Designing a nanobody against a cold shock domain

The target is a cold shock domain-containing protein from Gammaproteobacteria.

Target sequence: MSERHLGTVKWFNERKGYGFIAQENGDDVFVHYREIRGEGFKTLTEGQRVEFSLTTRDKGPAAEDVAPAD

Starting nanobody, numbered sequentially rather than by an antibody scheme: DVQLVESGGGLVNPGGSLRLSCAASGRITSTTAIGWFRQAPGKEREFVVAIYRDGETLDAVSLEGRFTISRDNAKNTVYLQINSLRPEDTAVYYCASWDIRRDGPNSDDDEFYYWGQGTLVTVSS

Folding the sequences together gives this model.
Amino acid sequence: MSERHLGTVKWFNERKGYGFIAQENGDDVFVHYREIRGEGFKTLTEGQRVEFSLTTRDKGPAAEDVAPAD
Amino acid sequence: DVQLVESGGGLVNPGGSLRLSCAASGRITSTTAIGWFRQAPGKEREFVVAIYRDGETLDAVSLEGRFTISRDNAKNTVYLQINSLRPEDTAVYYCASWDIRRDGPNSDDDEFYYWGQGTLVTVSS
Repeated sequence: MSERHLGTVKWFNERKGYGFIAQENGDDVFVHYREIRGEGFKTLTEGQRVEFSLTTRDKGPAAEDVAPAD
Repeated sequence: DVQLVESGGGLVNPGGSLRLSCAASGRITSTTAIGWFRQAPGKEREFVVAIYRDGETLDAVSLEGRFTISRDNAKNTVYLQINSLRPEDTAVYYCASWDIRRDGPNSDDDEFYYWGQGTLVTVSS
């Protein structure tokens, strides 16, 4: 069972296909549109609550398998 | 303080291919993206694609699959391979560099981006 983190979308730029998720504790987390769960046009909205798997990349914390938080 | 020099633009036939180069120098870190924007006549500049030092890429959602970016870290040079060129791809292509941690939702006119001079790609009709 992978650990899931909860966060709030800080911003997402649909044209560039990336954005950042704010965590309650910790640095902002990078999210690429390919990691957004689902099909079709993948995007996120400022203020949207999301859950995700956290990984650390050369460029810093990054989100994988990003889904709406229920 | 990043300097960017583009090359490889020119006139091509529809269906042709072109490879653009962007030689980068200056401060390049793990959070530095280097990529491509384009501006067609009468249009706003639009994001095309970018790549990080670790080789991970960012693609414009609307252009995914049409453009391939690669990077030679030893030369700090980024390449854009454009295949199956169409007349609507005619534009000035700009290499750009920015720190993804300092980016924002409206970064097209961001004062913290570094820009090359641009290279013209013309696809004949």

All structures and binding outcomes here are computed predictions, not laboratory measurements.

Design 1 changes nanobody threonine 31 to tyrosine in CDR1 and aspartate 108 to lysine in CDR3. Thr31 rests against target Lys59, and Asp108 forms a salt bridge with target Arg15. Should we expect a boost in binding?

Result: Yes, a boost is predicted, and this becomes the running best. Tyr31 still meets target Lys59, while Lys108 has no stable partner. The ring may cover the target lysine better, but neither change is tested alone.

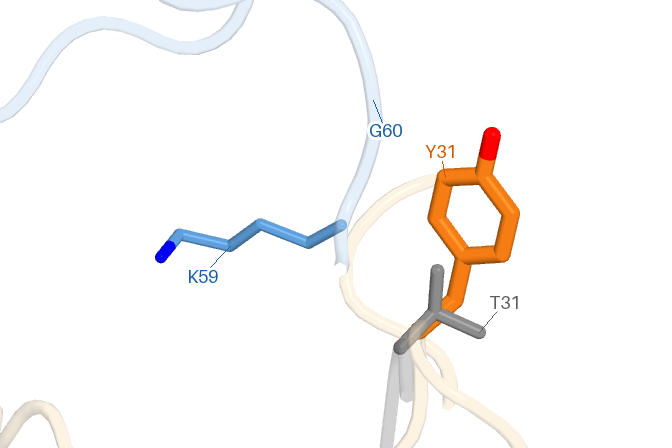
Threonine 31 to tyrosine near target Lys59 and Gly60, with the old side chain gray, the new one orange and target residues blue. Throughout, dashed lines are the polar contacts of just the one model drawn; the description keeps to bonds found in a majority of the models.

Design 2 changes tryptophan 98 to glutamate in CDR3. Trp98 lies against target Lys16 and hydrogen-bonds to target Tyr18. Is this predicted to strengthen or weaken binding?

Result: It is predicted to weaken it greatly, so the change is dropped. No reliable pose emerges, leaving the new contacts unknown. Glutamate probably cannot replace the broad indole surface.

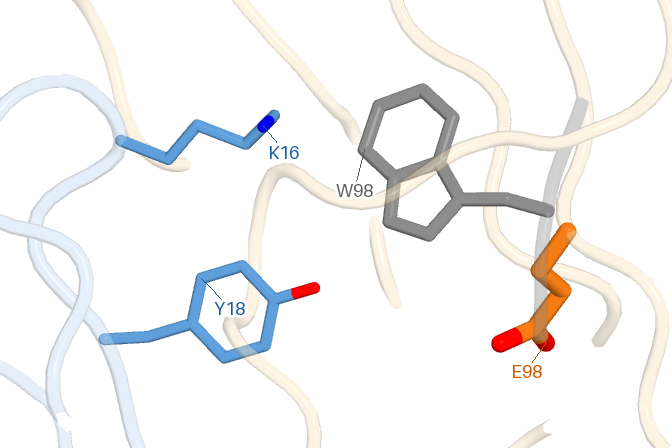
Tryptophan 98 to glutamate, overlaid on the earlier pose, with target Lys16 and Tyr18.

Design 3 changes tyrosine 52 to leucine in CDR2 and serine 107 to threonine in CDR3. Tyr52 contacts target Phe30 and Lys59, and Ser107 hydrogen-bonds to target Arg15. Does binding improve on the running best?

Result: Yes, predicted binding improves, and both changes carry forward. Leu52 keeps only target Lys59, Thr107 makes no lasting contact, and binder Tyr31 gains a hydrogen bond to the target Lys59 backbone. The smaller leucine may let neighbouring loops settle, though this pair cannot establish that.

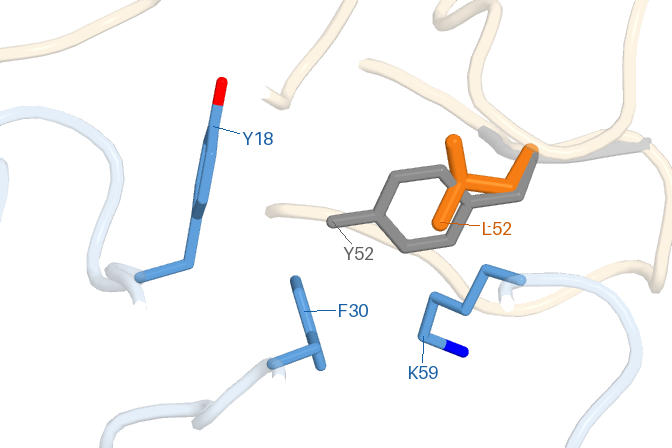
Tyrosine 52 to leucine, with target Tyr18, Phe30 and Lys59.

Design 4 changes serine 30 to leucine in CDR1 and aspartate 54 to asparagine in CDR2. Both old residues touch target Asp58, with Ser30 hydrogen-bonding to its backbone, and Asp54 also pairs with target Lys59. Claim: this variant beats the running best. Agree or disagree?

Result: Disagree; it is predicted to bind worse and is discarded. Both replacements touch target Asp58, but the hydrogen bond and ion pair vanish, as does binder Arg53's salt bridge to that aspartate. Packing alone seems a poor substitute.

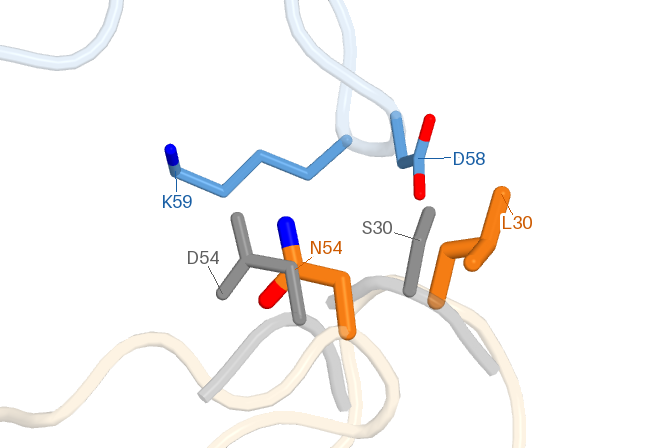
Serine 30 to leucine and aspartate 54 to asparagine, with target Asp58 and Lys59.

Design 5 changes threonine 57 to glutamate in CDR2 and tryptophan 98 to aspartate. Thr57 grazes target His32 and Arg34, while Trp98 engages target Lys16 and Tyr18. Is this bad news for binding?

Result: Yes, modelled binding suffers badly, and neither change stays. The pose shifts, Glu57 finds no steady partner, and Asp98 touches target Lys16 without bonding to target Tyr18. Binder Pro105 and Tyr113 also lose contacts. Given design 2, removing tryptophan is the likely cause.

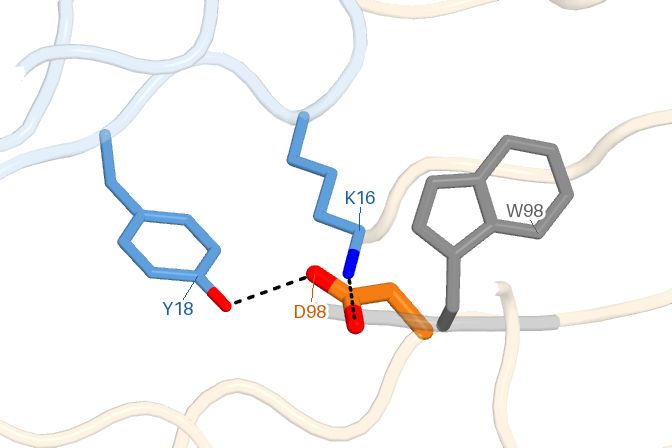
Tryptophan 98 to aspartate near target Lys16 and Tyr18, with the old binder overlaid on the new pose.

Design 6 changes tyrosine 31 to leucine and, in CDR2, leucine 58 to methionine. Tyr31 touches target Lys59 and bonds to its backbone, while Leu58 sits against target Tyr18 and Phe30. Does this cost any binding?

Result: No, predicted binding holds, and the running best stands. Leu31 touches target Lys59 without the bond, Met58 keeps target Tyr18, and binder Thr57's backbone bonds to target His32. Both sites appear to tolerate other hydrophobic side chains.

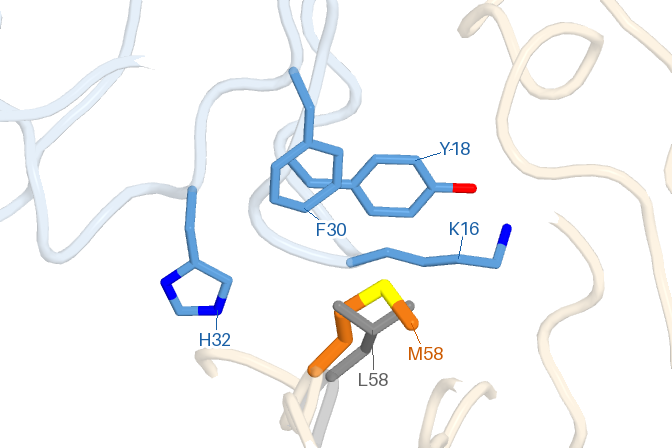
Leucine 58 to methionine, with target Lys16, Tyr18, Phe30 and His32.

Design 7 changes aspartate 103 to tyrosine in CDR3. Asp103 touches target Trp11, forms a salt bridge with target Lys16 and hydrogen-bonds to target Tyr18. Should we expect a boost?

Result: No, expect a steep decline; the change is rejected. Tyr103 makes only a backbone hydrogen bond to target Trp11. Binder Ile100 gains one to target Tyr18, apparently too little to replace a well-placed carboxylate.

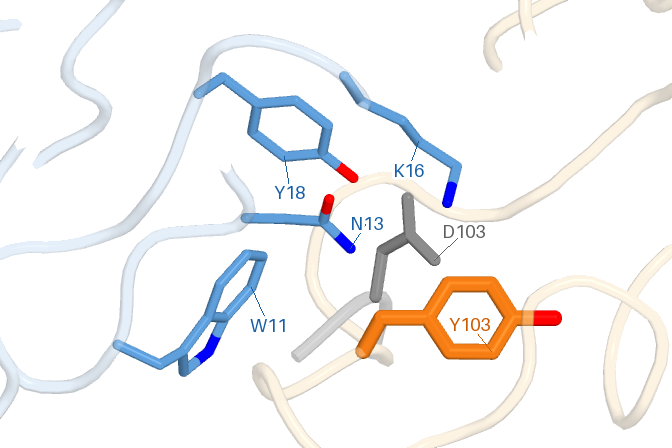
Aspartate 103 to tyrosine, with target Trp11, Asn13, Lys16 and Tyr18.

Design 8 changes leucine 52 to lysine and, in CDR3, tyrosine 113 to phenylalanine. Leu52 leans on target Lys59, while Tyr113 touches and hydrogen-bonds to target Lys16. Is this variant predicted to strengthen or weaken binding?

Result: It is predicted to weaken it sharply and is set aside. Lys52 merely brushes target Phe30, Phe113 scarcely reaches target Lys16, and binder Ser30 and Arg53 release target Asp58. Repulsion between the new lysine and target Lys59 is plausible, though the missing hydroxyl could contribute.

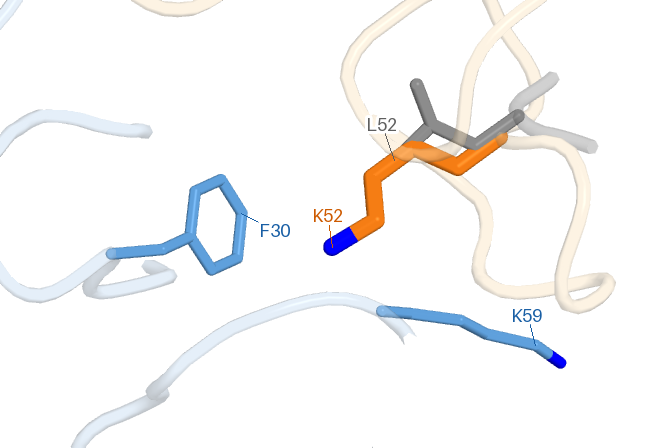
Leucine 52 to lysine, with target Phe30 and Lys59.

Design 9 changes glycine 104 to lysine in CDR3. Gly104 only skims target Trp11 and Asn13. Compared with the running best, is binding improved?

Result: No, computed binding is on a par, so glycine stays. Lys104 rests on target Trp11, and binder Pro105 adds contacts with target Phe12 and Asn13. The contacts do not explain why no gain follows.

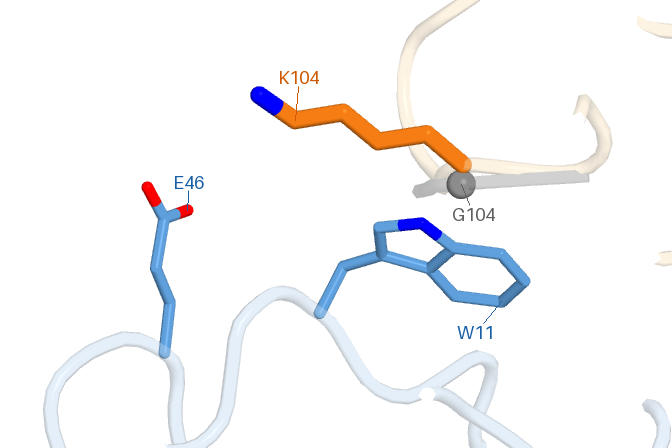
Glycine 104 to lysine, with target Trp11 and Glu46.

Design 10 changes threonine 57 to alanine and, in CDR3, isoleucine 100 to tyrosine. Thr57 lightly touches target His32 and Arg34, while Ile100 nestles among target Tyr18, Phe20 and Phe30. Does this cost us anything?

Result: Yes, much predicted binding is lost, and both changes are dropped. Ala57 grazes target His32. Tyr100 keeps the aromatic contacts and bonds to the target Lys59 backbone, but binder Tyr31 loses its bond there and binder Ser30 leaves target Asp58. The larger ring may displace CDR1.

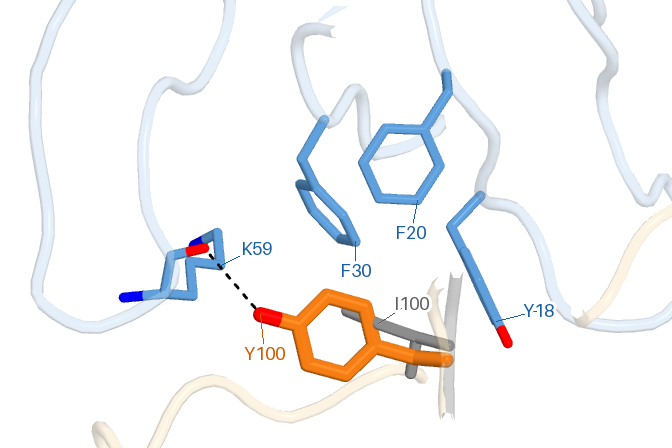
Isoleucine 100 to tyrosine, with target Tyr18, Phe20, Phe30 and Lys59.

Design 11 changes aspartate 59 to tyrosine in CDR2 and tyrosine 113 to glycine. Asp59 hardly reaches target Lys16 and Tyr33, while Tyr113 touches and hydrogen-bonds to that lysine. Is this bad news for binding?

Result: No, the prediction is neutral, and the running best remains. Tyr59 brushes target Arg15 and Lys16, Gly113 has no stable contact, and binder Glu56 reaches target Phe30. Tyr113 looks dispensable, which points toward Lys52 as the problem in design 8.

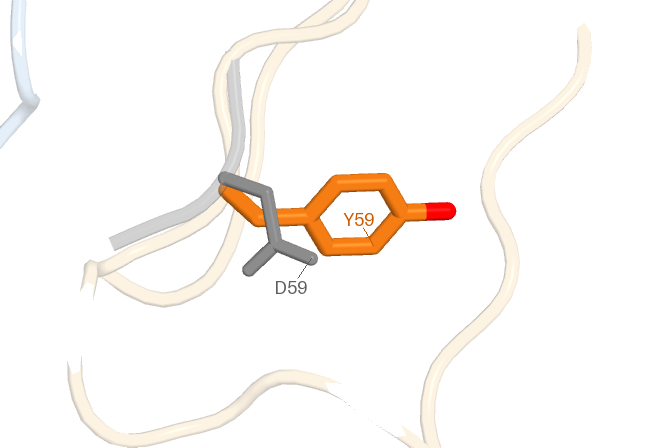
Aspartate 59 to tyrosine, with no target residue close enough to draw.

Design 12 changes threonine 107 back to serine. Thr107 has no lasting contact with the target. Does this cost any binding?

Result: No, it gains predicted binding and becomes the running best. Ser107 also lacks a steady partner, so any effect is probably indirect. Binder Glu56 and Thr57 now engage target His32, while binder Tyr31 loses its hydrogen bond. Leu52 is now the only difference from design 1, which isolates its benefit.

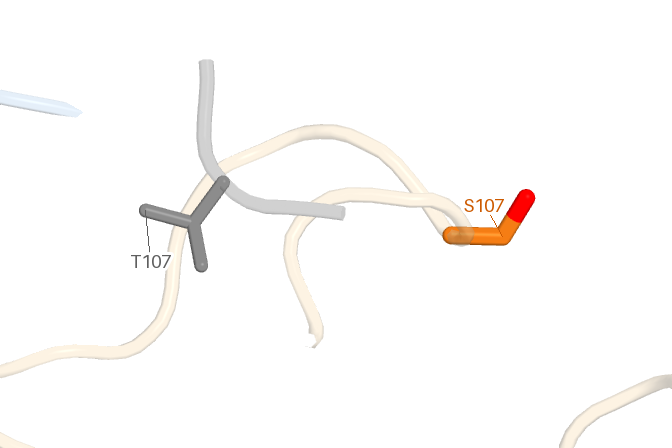
Threonine 107 to serine, with the old binder overlaid on the new pose and no target residue near enough to draw.

Design 13 changes serine 30 to leucine and threonine 57 to serine. Ser30 bonds to the target Asp58 backbone, and Thr57's backbone bonds to target His32. Should we expect stronger binding?

Result: No, expect a decline; neither change is kept. Leu30 touches target Asp58 without a hydrogen bond, Ser57 only skims target His32 and Arg34, and binder Arg53 loses its salt bridge. The echo of design 4 implicates Leu30, although it is never tested alone.

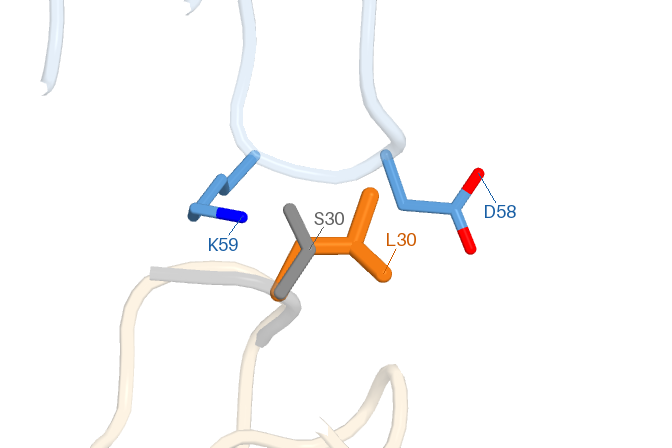
Serine 30 to leucine, with target Asp58 and Lys59.

Design 14 changes glutamate 56 to lysine and leucine 58 to glutamate, both in CDR2. Glu56 pairs with target Lys59 and touches target Phe30 and His32, while Leu58 lies against target Tyr18. Is binding predicted to strengthen or weaken?

Result: It is predicted to weaken greatly, and the pair is discarded. Lys56 touches target Arg57 instead, and Glu58 hydrogen-bonds to target His32. The lost salt bridge, the lost aromatic packing or both could be responsible.

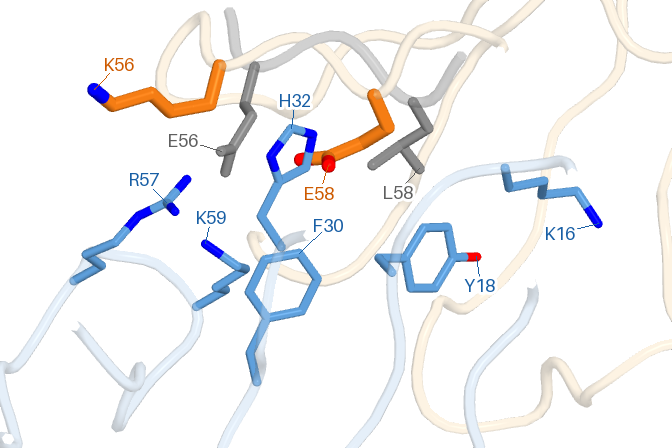
Glutamate 56 to lysine and leucine 58 to glutamate, with target Tyr18, Phe30, His32, Arg57 and Lys59.

Design 15 changes aspartate 103 to tryptophan. Asp103 still engages target Trp11, Lys16 and Tyr18. Does this version improve on the running best?

Result: No, predicted binding falls steeply, so aspartate stays. Trp103 contacts target Trp11, Asn13 and Lys16 and bonds to the first through its backbone, but loses the salt bridge and the bond to target Tyr18. As with tyrosine, bulk seems unable to replace a small acid.

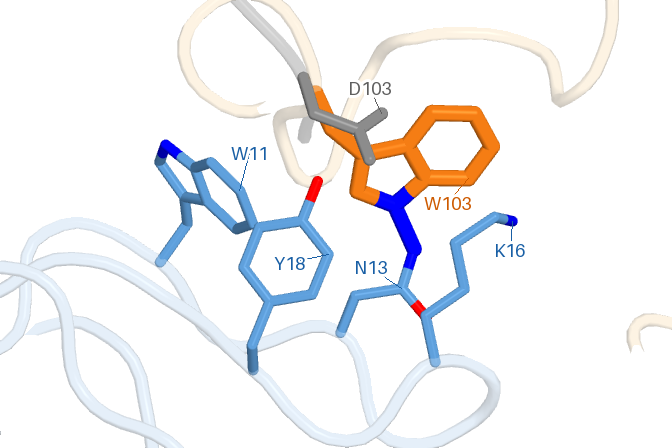
Aspartate 103 to tryptophan, with target Trp11, Asn13, Lys16 and Tyr18.

Design 16 changes arginine 53 to lysine in CDR2. Arg53 forms a salt bridge with target Asp58. Claim: this variant binds better than the running best. Agree or disagree?

Result: Disagree; predicted binding is about equal, and arginine stays. Lys53 has no steady partner, while binder Ala60 and target Arg15 gain a hydrogen bond between backbones. The salt bridge may matter little, or the new bond may compensate.

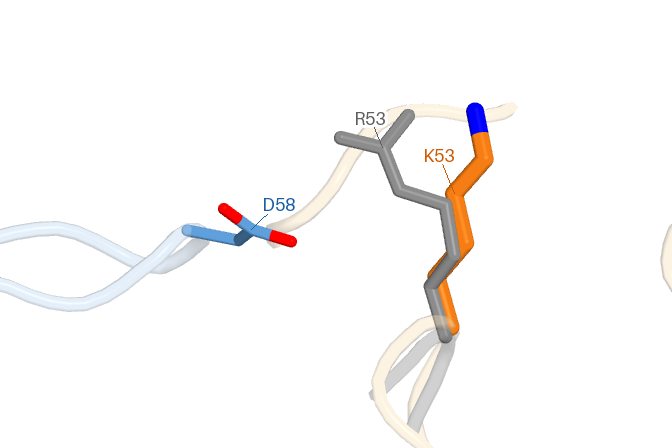
Arginine 53 to lysine, with target Asp58.

The overall best is design 12, predicted to bind far better than the start. It carries threonine 31 to tyrosine, tyrosine 52 to leucine and aspartate 108 to lysine.

Final sequence: DVQLVESGGGLVNPGGSLRLSCAASGRITSYTAIGWFRQAPGKEREFVVAILRDGETLDAVSLEGRFTISRDNAKNTVYLQINSLRPEDTAVYYCASWDIRRDGPNSKDDEFYYWGQGTLVTVSS

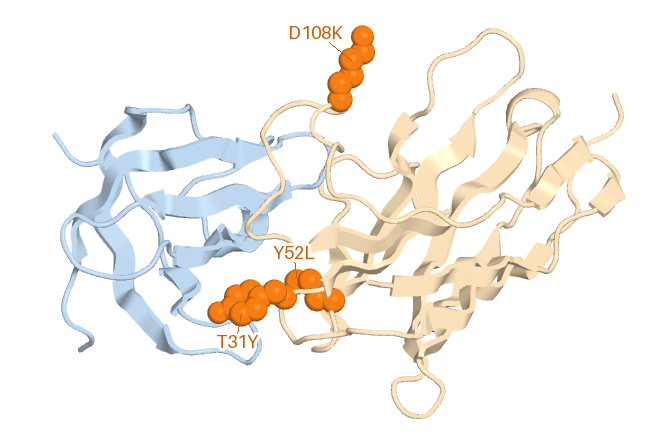
The final complex, with the target pale blue, the binder pale orange and side chains that differ from the start as orange spheres.

The predictions favor a CDR3 with a large aromatic, Trp98, and a small acid, Asp103, both holding target Lys16 and Tyr18. They also favor leucine over tyrosine at binder position 52, beside target Lys59. Paired changes suggest, less firmly, keeping aliphatic Ile100 and hydrophobic Leu58 on the target's aromatic patch, small polar Ser30 at the target Asp58 backbone, and acidic Asp54 and Glu56 near target Lys59.

On the binder, the predictions argue against acids at 98, large aromatics at 103 and threonine at 107, and probably against lysine at 52 or 56, leucine at 30, glutamate at 58 and tyrosine at 100. Positions 53, 59, 104 and 113 appear more forgiving.